# Heavy- and light-chain contacts on a Kineococcus Asp23/Gls24 family protein

## The starting design and how it sat

The target was an Asp23/Gls24 family envelope stress response protein from Kineococcus; the sequence used may be a single domain of it. The binder was an antibody Fv with a heavy chain (HC) and a light chain (LC).

Target sequence: MSSETRSPGEDVLDLATAALRAHTESGWVVVRAEVLERVRRAFRPADPVLGRHGAGEFLLNGNVLVTELRPAVDAVPAASALAISCATDDEHRLRTVVVDVAAGFGAHLPSVGRAVRVAVLERLREVLGAAAPDGGSVLVDVHVADVRA

Starting design: VH: DVQLQESGPSLVKPSQTLSLTCSVTGDSISSSYWSWIRKFPGNRLEYMGYVLFSGSTYYNPSLKSRISITRDTSKNQYYLDLNSVTTEDTATYYCANGGLRYWGQGTLVTVSA VL: DIVLTQSPATLSVTPGNSVSLSCRASQSVRKLLHWYQQKSHESPRLLIKAASTLVSGIPSRFSGSGSGTDFTLSINSVETEDFGMYFCQQYRTSLVTFGGGTKLEIK

The predicted pose of the binder on its target:
């Protein structure tokens, strides 16, 4: 990839499209993992993220955005934020958010993932307003916390 | 039609804290973020930082040890505190919205013994 | 920090003539650059956003161009109300920075 016009968000969309066409469980798992890793690698926390509210457009520092999202994840029962990564386009529009979550002992992982996704989307709308991305743009990767004896 | 208005003292002594208020009308500070900028003699503009509606802040690294920006959403106001000022902090101070589209009229603060 | 260098520092022009003001960035800011006008005793007024987009309410004699590191504000047929200071401002990074300004004055 050598083009300056290709953003991390557009790379992610291309990978998701390929996964849909493949329709295999193995192919889908591999493409999803690649999407998650590309967003994690592309994230530059000091870079701005576009927001839009009634006073107009503004740019929010990426670290400040993560600071705003982390409490929303941590408020979900049995969930703790491990990392939050963002991919933006060339105009600083947020295209993809990857949320790495530790799930507590005994938690129902799909329910935790879904609740975290909802909570993050709600907070994104509050922080970024009309510039907040669609629900499909929030990807939650749930990690099981250590089980203690 | 957002309007911002700075208020505070026009003279501050060295080593004191410079404290300013920005009053916002025509929009609520319960969303977005709100900025302070200053203009030195000689027309150099410096972005100082912002406070997000949640209270989270971003500060110019050159000021981080001395600056505090806070807000009071019930009064629709946000504030600048700059500690340990010197004569080099003499400037016109502006408040502005996050996109720097709407600016207050500016207030000259002179730091002098 | 991204340094913005504006030139010339002062530009004298007879009303009716056209002028161009330069802003150079120390590293690429893509198109993430604004232009402001500030007249004496007034606050800055946003003229051009994103290098080339004219802000609603700004006269069409103002235009902006450029990308990367080199940017130009053009004023076609300068009017007497156009005299004052002009600043560029980048927003590629979270720490926004401003150019040193160009003073536009009557010749």

Structures and binding effects alike, however plausible, were computed and not measured. Residues marked HC or LC belong to the binder, and numbering is sequential along each chain.

The starting design straddled a target strand running from His53 to Asn61. HC Tyr33 and HC Tyr50 covered target Leu59 and Leu60, while HC Ser54 and HC Ser56 hydrogen-bonded to target Glu68. HC Phe53 reached the helix carrying target Arg123, Glu126 and Val127. On the other side, LC Ser94 held target Ala46 and Asn61, LC Arg92 formed a salt bridge with target Asp47, and LC Leu32 lay against target His92.

Each variant below was built on the current lead, meaning the best design up to that point.

## CDR-H2 over Glu68 and Leu60

The first variant carried HC S54T, in CDR-H2. The serine hydrogen-bonded to target Glu68. For the S54T variant, binding to the target was predicted to improve greatly, and it became the current lead. Thr54 kept the hydrogen bond and also packed against Glu68. The likely reason is that threonine retains the hydroxyl while adding a methyl group. Elsewhere, HC Ser32 gained a backbone hydrogen bond to target His53, HC Phe53 now touched His53, and LC Arg30 rested on target Asp90.

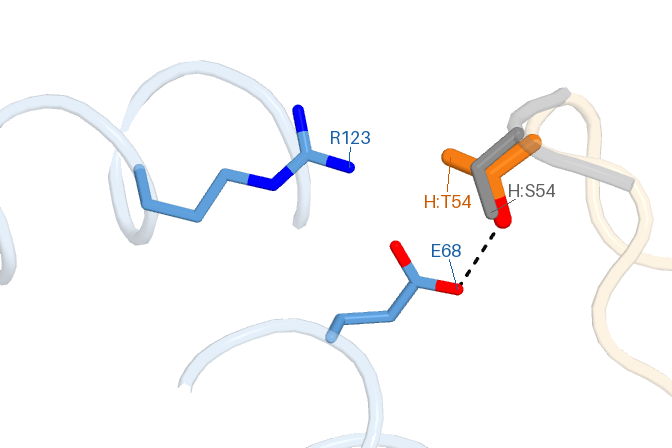
HC S54T beside target Glu68 and Arg123, with the old side chain in gray, the new one in orange and target residues in blue. Here and below, any dashes link polar atoms that lie close in one sampled model; some don't hold up in repeat predictions, and the text doesn't count them.

The second variant combined HC S32A and HC Y50R. Ser32, in CDR-H1, hydrogen-bonded through its backbone to target His53 and packed on Phe58. Tyr50 lay on target Leu60, and its side chain hydrogen-bonded to the backbone of Asn61. Mutant S32A/Y50R: target binding strongly diminished, by prediction, and the lead stayed as it was. The variant's placement was too uncertain for new contacts to be read. A charged arginine probably suits greasy Leu60 poorly, but the share of each mutation is unknown.

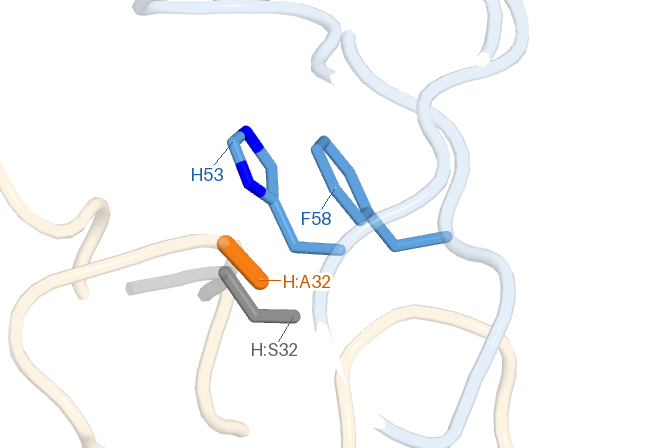
HC S32A near target His53 and Phe58.

The third variant was HC S56D alone. Ser56 was the other CDR-H2 serine hydrogen-bonded to target Glu68. S56D was predicted to make binding much weaker, so the lead was kept. No reliable contacts could be assigned to Asp56. The likely problem is charge: aspartate and glutamate are both negative and would repel each other.

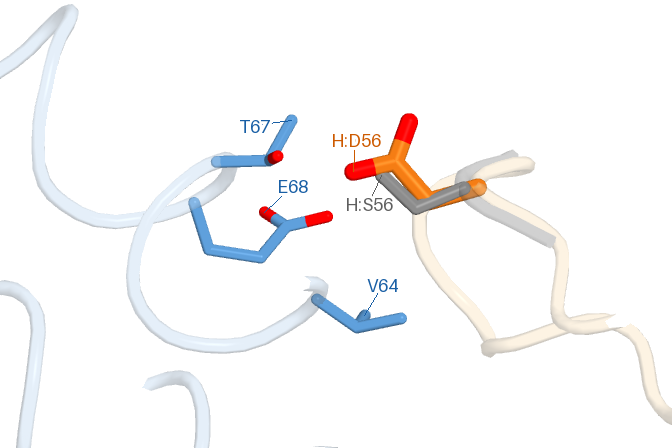
HC S56D near target Val64, Thr67 and Glu68.

The fourth variant joined HC Y50L and HC T57S with LC T93S. Tyr50 still covered target Leu60 and hydrogen-bonded to the backbone of Asn61; Thr57 grazed target Val64, and LC Thr93 grazed Pro48. This variant was predicted to show far weaker binding than the current lead, which was retained. Its pose was not dependable. Leucine could still be greasy against Leu60 but cannot supply the tyrosine's side-chain hydrogen bond, a plausible though unisolated cause.

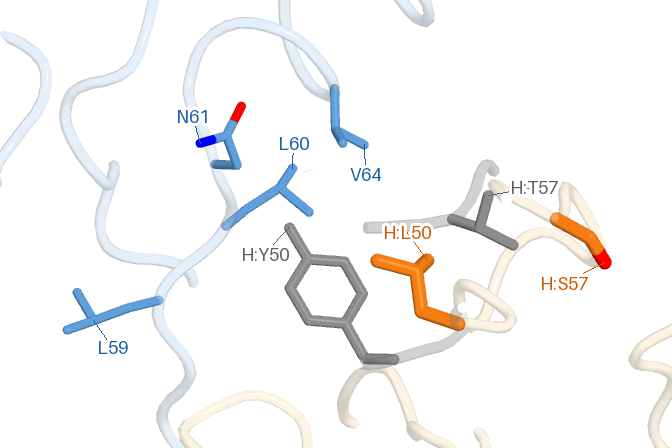
HC Y50L and T57S near target Leu59, Leu60, Asn61 and Val64.

## Either side of Asn61

LC S94A was tested by itself. Ser94, in CDR-L3, packed on target Asn61 and hydrogen-bonded both to it and to the backbone of Ala46. The predicted outcome of S94A for engagement of the target was a large loss, and the lead did not change. The prediction gave no settled position for Ala94. Alanine has no hydroxyl, so the loss of both hydrogen bonds is the probable reason.

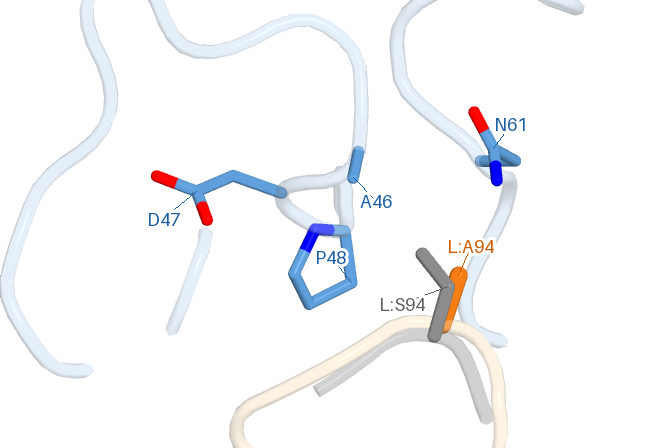
LC S94A near target Ala46, Asp47, Pro48 and Asn61.

A triple variant then brought together HC Y50R, T54W and G98Q. Tyr50 held target Leu60 and Asn61, Thr54 held Glu68, and Gly98, in CDR-H3, lay just within reach of Glu57 and Phe58. For this variant, binding to the target probably deteriorates sharply, according to the prediction, and the lead was kept. None of the three new side chains could be placed with confidence. Tryptophan and glutamine are far bulkier than the residues they replaced, and arginine adds charge; any of these may have contributed.

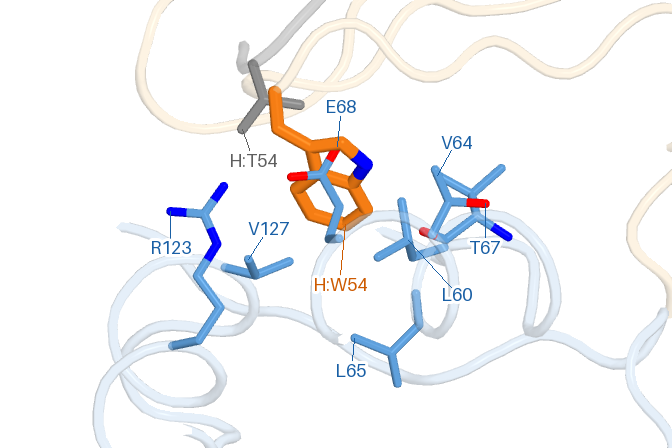
HC T54W, laid onto the earlier design's pose, near target Leu60, Val64, Leu65, Thr67, Glu68, Arg123 and Val127.

The next variant paired HC L52F with LC Y91T. Leu52 packed on target Leu60 and Glu68. LC Tyr91 packed on Leu59 and His92 and made a backbone hydrogen bond to His92. Mutant L52F/Y91T: target binding enhanced, by prediction, and this became the current lead. Phe52 touched Phe58, Leu60, Glu68 and Val127, while HC Phe53 gave up Val127. LC Thr91 kept Leu59 and the backbone hydrogen bond but no longer packed on His92. The larger aromatic ring at HC 52 may have helped by covering more greasy surface, though the two mutations were not separated.

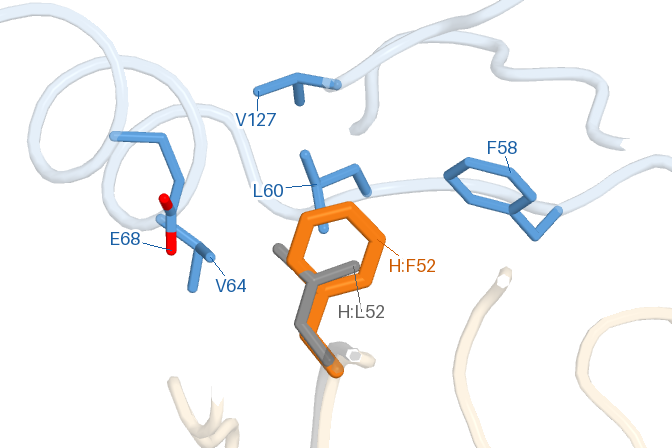
HC L52F near target Phe58, Leu60, Val64, Glu68 and Val127.

## The His53 and His92 edges

LC R92K changed a CDR-L3 arginine that formed a salt bridge with target Asp47. R92K was predicted to make binding no different, and the lead stayed in place. Lys92 showed no salt bridge to Asp47, but its backbone hydrogen-bonded to target His92. Lysine keeps the positive charge, which may be why the swap was tolerated.

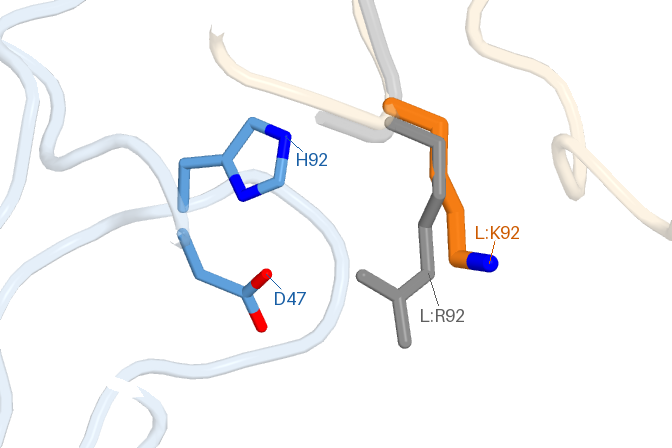
LC R92K near target Asp47 and His92.

Another triple variant held HC F53Y, LC T91Y and LC S94P. Phe53 packed on target His53, LC Thr91 touched Leu59 and hydrogen-bonded through its backbone to His92, and LC Ser94 held Ala46 and Asn61. The variant was expected to show much weaker predicted binding than the current lead, which was carried forward unchanged. Its contacts could not be trusted. Proline, like alanine, lacks the serine hydroxyl, so S94P is a reasonable suspect, but the mixture leaves the other two unjudged.

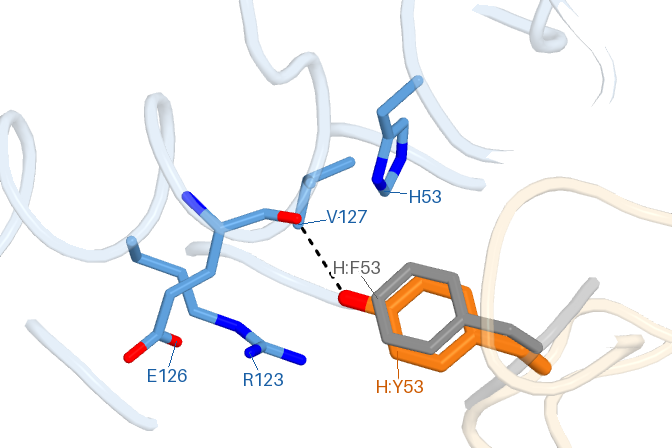
HC F53Y near target His53, Arg123, Glu126 and Val127.

HC S32A, F52L and G99P were then combined. Ser32 made its backbone hydrogen bond to target His53 and packed on Phe58; Phe52 spanned Phe58, Leu60, Glu68 and Val127; Gly99, in CDR-H3, shared a backbone-to-backbone hydrogen bond with Glu57. The predicted outcome of S32A/F52L/G99P for engagement of the target was a large loss, and the lead was not replaced. The model offered no firm arrangement at these positions. Leucine is smaller than phenylalanine and may have covered less of the greasy patch, but no single mutation can be blamed.

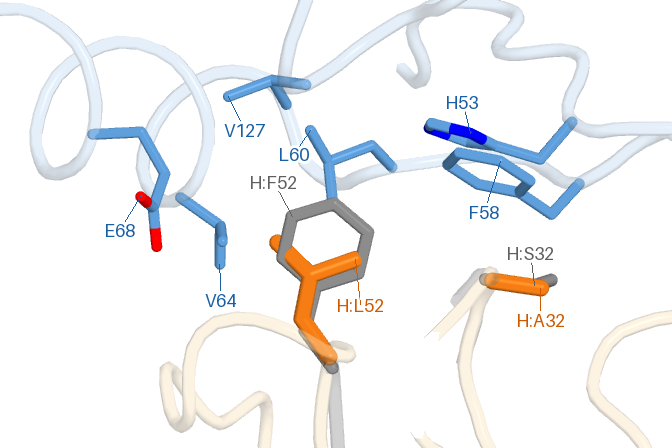
HC F52L and S32A near target His53, Phe58, Leu60, Val64, Glu68 and Val127.

## Leu59 and the strand centre

This variant joined HC Y33T with LC T91Y and LC R92K. HC Tyr33 packed on target Phe58, Leu59 and Leu60, and its side chain hydrogen-bonded to the backbone of Leu59. LC Thr91 touched Leu59 and LC Arg92 bridged to Asp47; both were as described above. For the Y33T/T91Y/R92K variant, binding to the target probably improves, by prediction, and it became the current lead. Thr33 touched only Phe58. LC Tyr91 packed on Leu59 and His92 and kept its backbone hydrogen bond, while LC Lys92 again hydrogen-bonded to His92 through its backbone. The contacts do not explain why giving up so much at HC 33 was acceptable, and the gain cannot be assigned to one mutation.

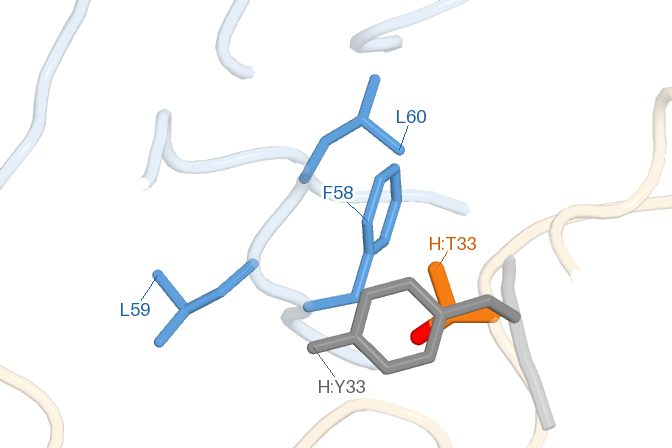
HC Y33T near target Phe58, Leu59 and Leu60.

HC S32A and Y58F were combined with LC S94T. HC Ser32 served target His53 and Phe58, HC Tyr58 packed on Asn61, and LC Ser94 held Ala46 and Asn61. Mutant S32A/Y58F/S94T: target binding diminished, by prediction, and the lead was kept. HC Ala32 packed on His53 and Phe58 without the backbone hydrogen bond. HC Phe58 made only slight contact with Asn61, and LC Thr94 kept Ala46 but lost its hydrogen bond to Asn61. HC Tyr50 gained one there, while HC Phe53 left His53. Weaker polar contact may be responsible, though the source is unresolved.

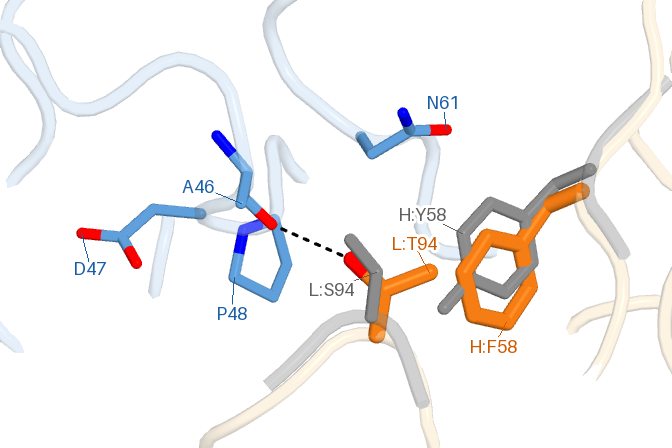
LC S94T and HC Y58F near target Ala46, Asp47, Pro48 and Asn61.

LC Y91R was tested alone. Tyr91 packed on target Leu59 and His92 and hydrogen-bonded to His92 through its backbone. Y91R was predicted to make binding no different, and the lead remained. Arg91 kept Leu59 and the backbone hydrogen bond but dropped the packing on His92. That packing was apparently not essential.

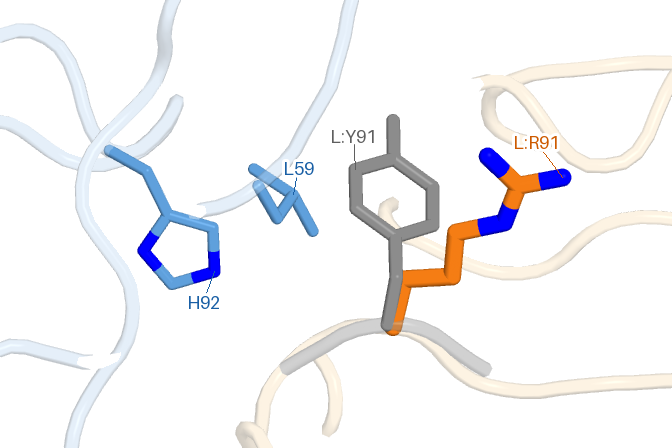
LC Y91R near target Leu59 and His92.

## From Val127 to the acidic loop

HC S32G and F52Y were joined with LC K92E. Ser32 touched target His53 and Phe58, Phe52 spanned Phe58 to Val127, and LC Lys92 hydrogen-bonded to His92 through its backbone. The variant was predicted to show far weaker binding than the current lead, which was kept. Gly32 retained the His53 hydrogen bond but not Phe58. Tyr52 kept every contact and added a hydrogen bond to the backbone of Val127. Glu92 kept its backbone bond, yet LC Arg30 lost its salt bridge and hydrogen bond to Asp90. A negative charge near the target's acidic loop is a likely, but unproven, culprit.

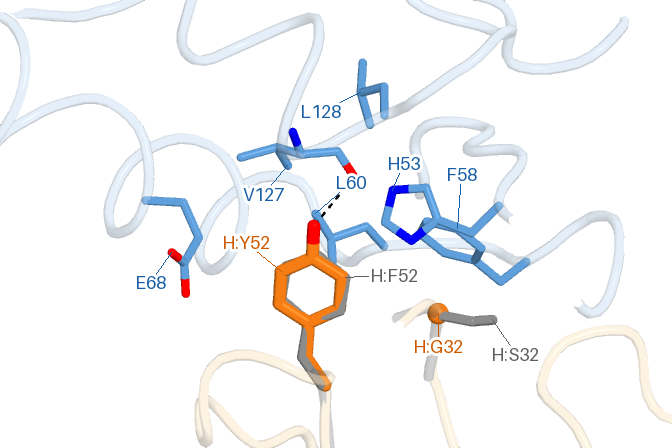
HC F52Y and S32G near target His53, Phe58, Leu60, Glu68, Val127 and Leu128.

HC S32P was paired with LC Y91E. Ser32 held target His53 and Phe58, and LC Tyr91 held Leu59 and His92. The predicted outcome of S32P/Y91E for engagement of the target was a large loss, and the lead stood. Pro32 packed on both its neighbours but lost the backbone hydrogen bond to His53; LC Glu91 touched only Leu59. HC Ser31 also left His53, and HC Gly99 lost its bond to Glu57. Glutamate's negative charge may fit poorly beside the acidic loop, although S32P could equally have contributed.

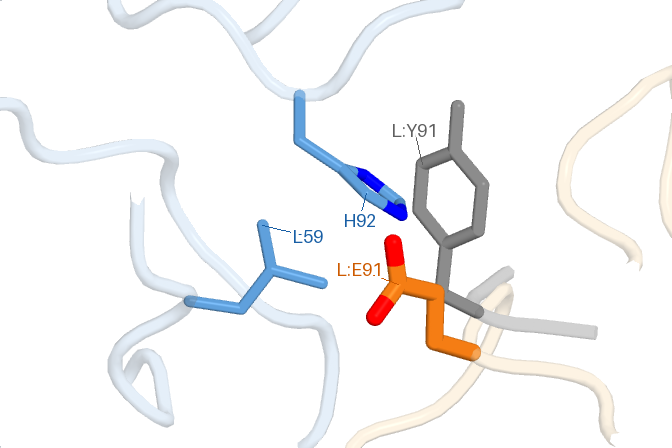
LC Y91E near target Leu59 and His92.

LC R30K changed a CDR-L1 arginine that packed on target Asp90, formed a salt bridge with it and hydrogen-bonded to its backbone. For the R30K variant, binding to the target probably persists unchanged, by prediction, and the lead was not replaced. Lys30 kept the packing and salt bridge but not the hydrogen bond. Retained positive charge probably explains the tolerance.

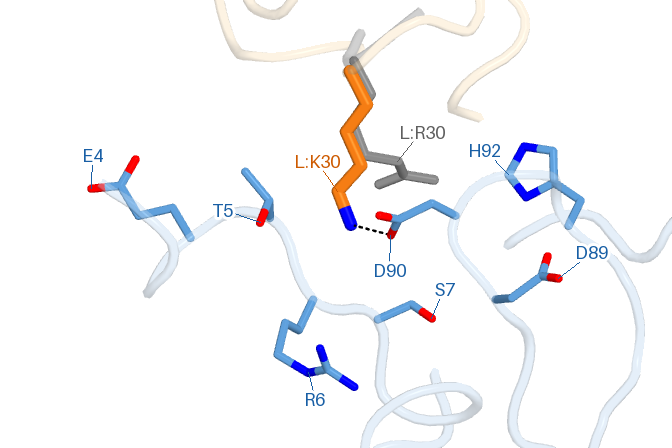
LC R30K near target Glu4, Thr5, Arg6, Ser7, Asp89, Asp90 and His92.

## The final design

The overall best was the Y33T/T91Y/R92K variant. It differed from the start by HC Y33T, L52F and S54T and LC R92K, LC 91 having returned to tyrosine. Its binding was predicted to be far stronger than that of the starting design.

Final design: VH: DVQLQESGPSLVKPSQTLSLTCSVTGDSISSSTWSWIRKFPGNRLEYMGYVFFTGSTYYNPSLKSRISITRDTSKNQYYLDLNSVTTEDTATYYCANGGLRYWGQGTLVTVSA VL: DIVLTQSPATLSVTPGNSVSLSCRASQSVRKLLHWYQQKSHESPRLLIKAASTLVSGIPSRFSGSGSGTDFTLSINSVETEDFGMYFCQQYKTSLVTFGGGTKLEIK

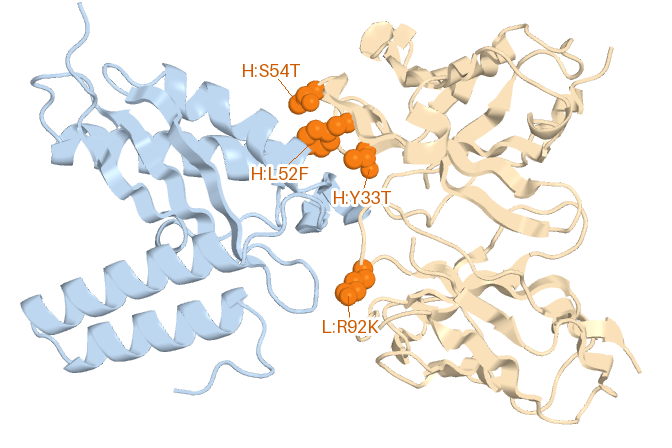
The whole final complex, with the target in pale blue, the binder in pale orange and the side chains that differ from the start as orange spheres.

## What this target wants from a binder

The predictions favored a CDR-H2 that meets target Glu68 with small hydroxyl side chains. Threonine at HC 54 was better than serine, and serine at HC 56 should not become aspartate. Tryptophan at HC 54 appeared only in a losing mixture.

Beside them, the greasy patch of Phe58, Leu60 and Val127 appeared to favor a large aromatic at HC 52, though phenylalanine was never tested there alone. Tyrosine at HC 50 both covers Leu60 and hydrogen-bonds to the Asn61 backbone; every variant replacing it was predicted to be much worse, always in company.

At Ala46 and Asn61, LC Ser94 was the clearest light-chain requirement: alanine alone was predicted to be costly, and proline and threonine appeared only in losing combinations. Near the acidic loop, the predictions favored positive charge at LC 30 and LC 92, where lysine and arginine were interchangeable when tested singly. LC 91 accepted tyrosine or arginine, while glutamate there or at LC 92 is best avoided, with the caution that each came with other mutations.

Serine at HC 32 is worth keeping, since all its replacements fell in losing mixtures, as did those of HC Gly98 and Gly99. Threonine at HC 33 was acceptable in the final design, but its own effect remains unknown.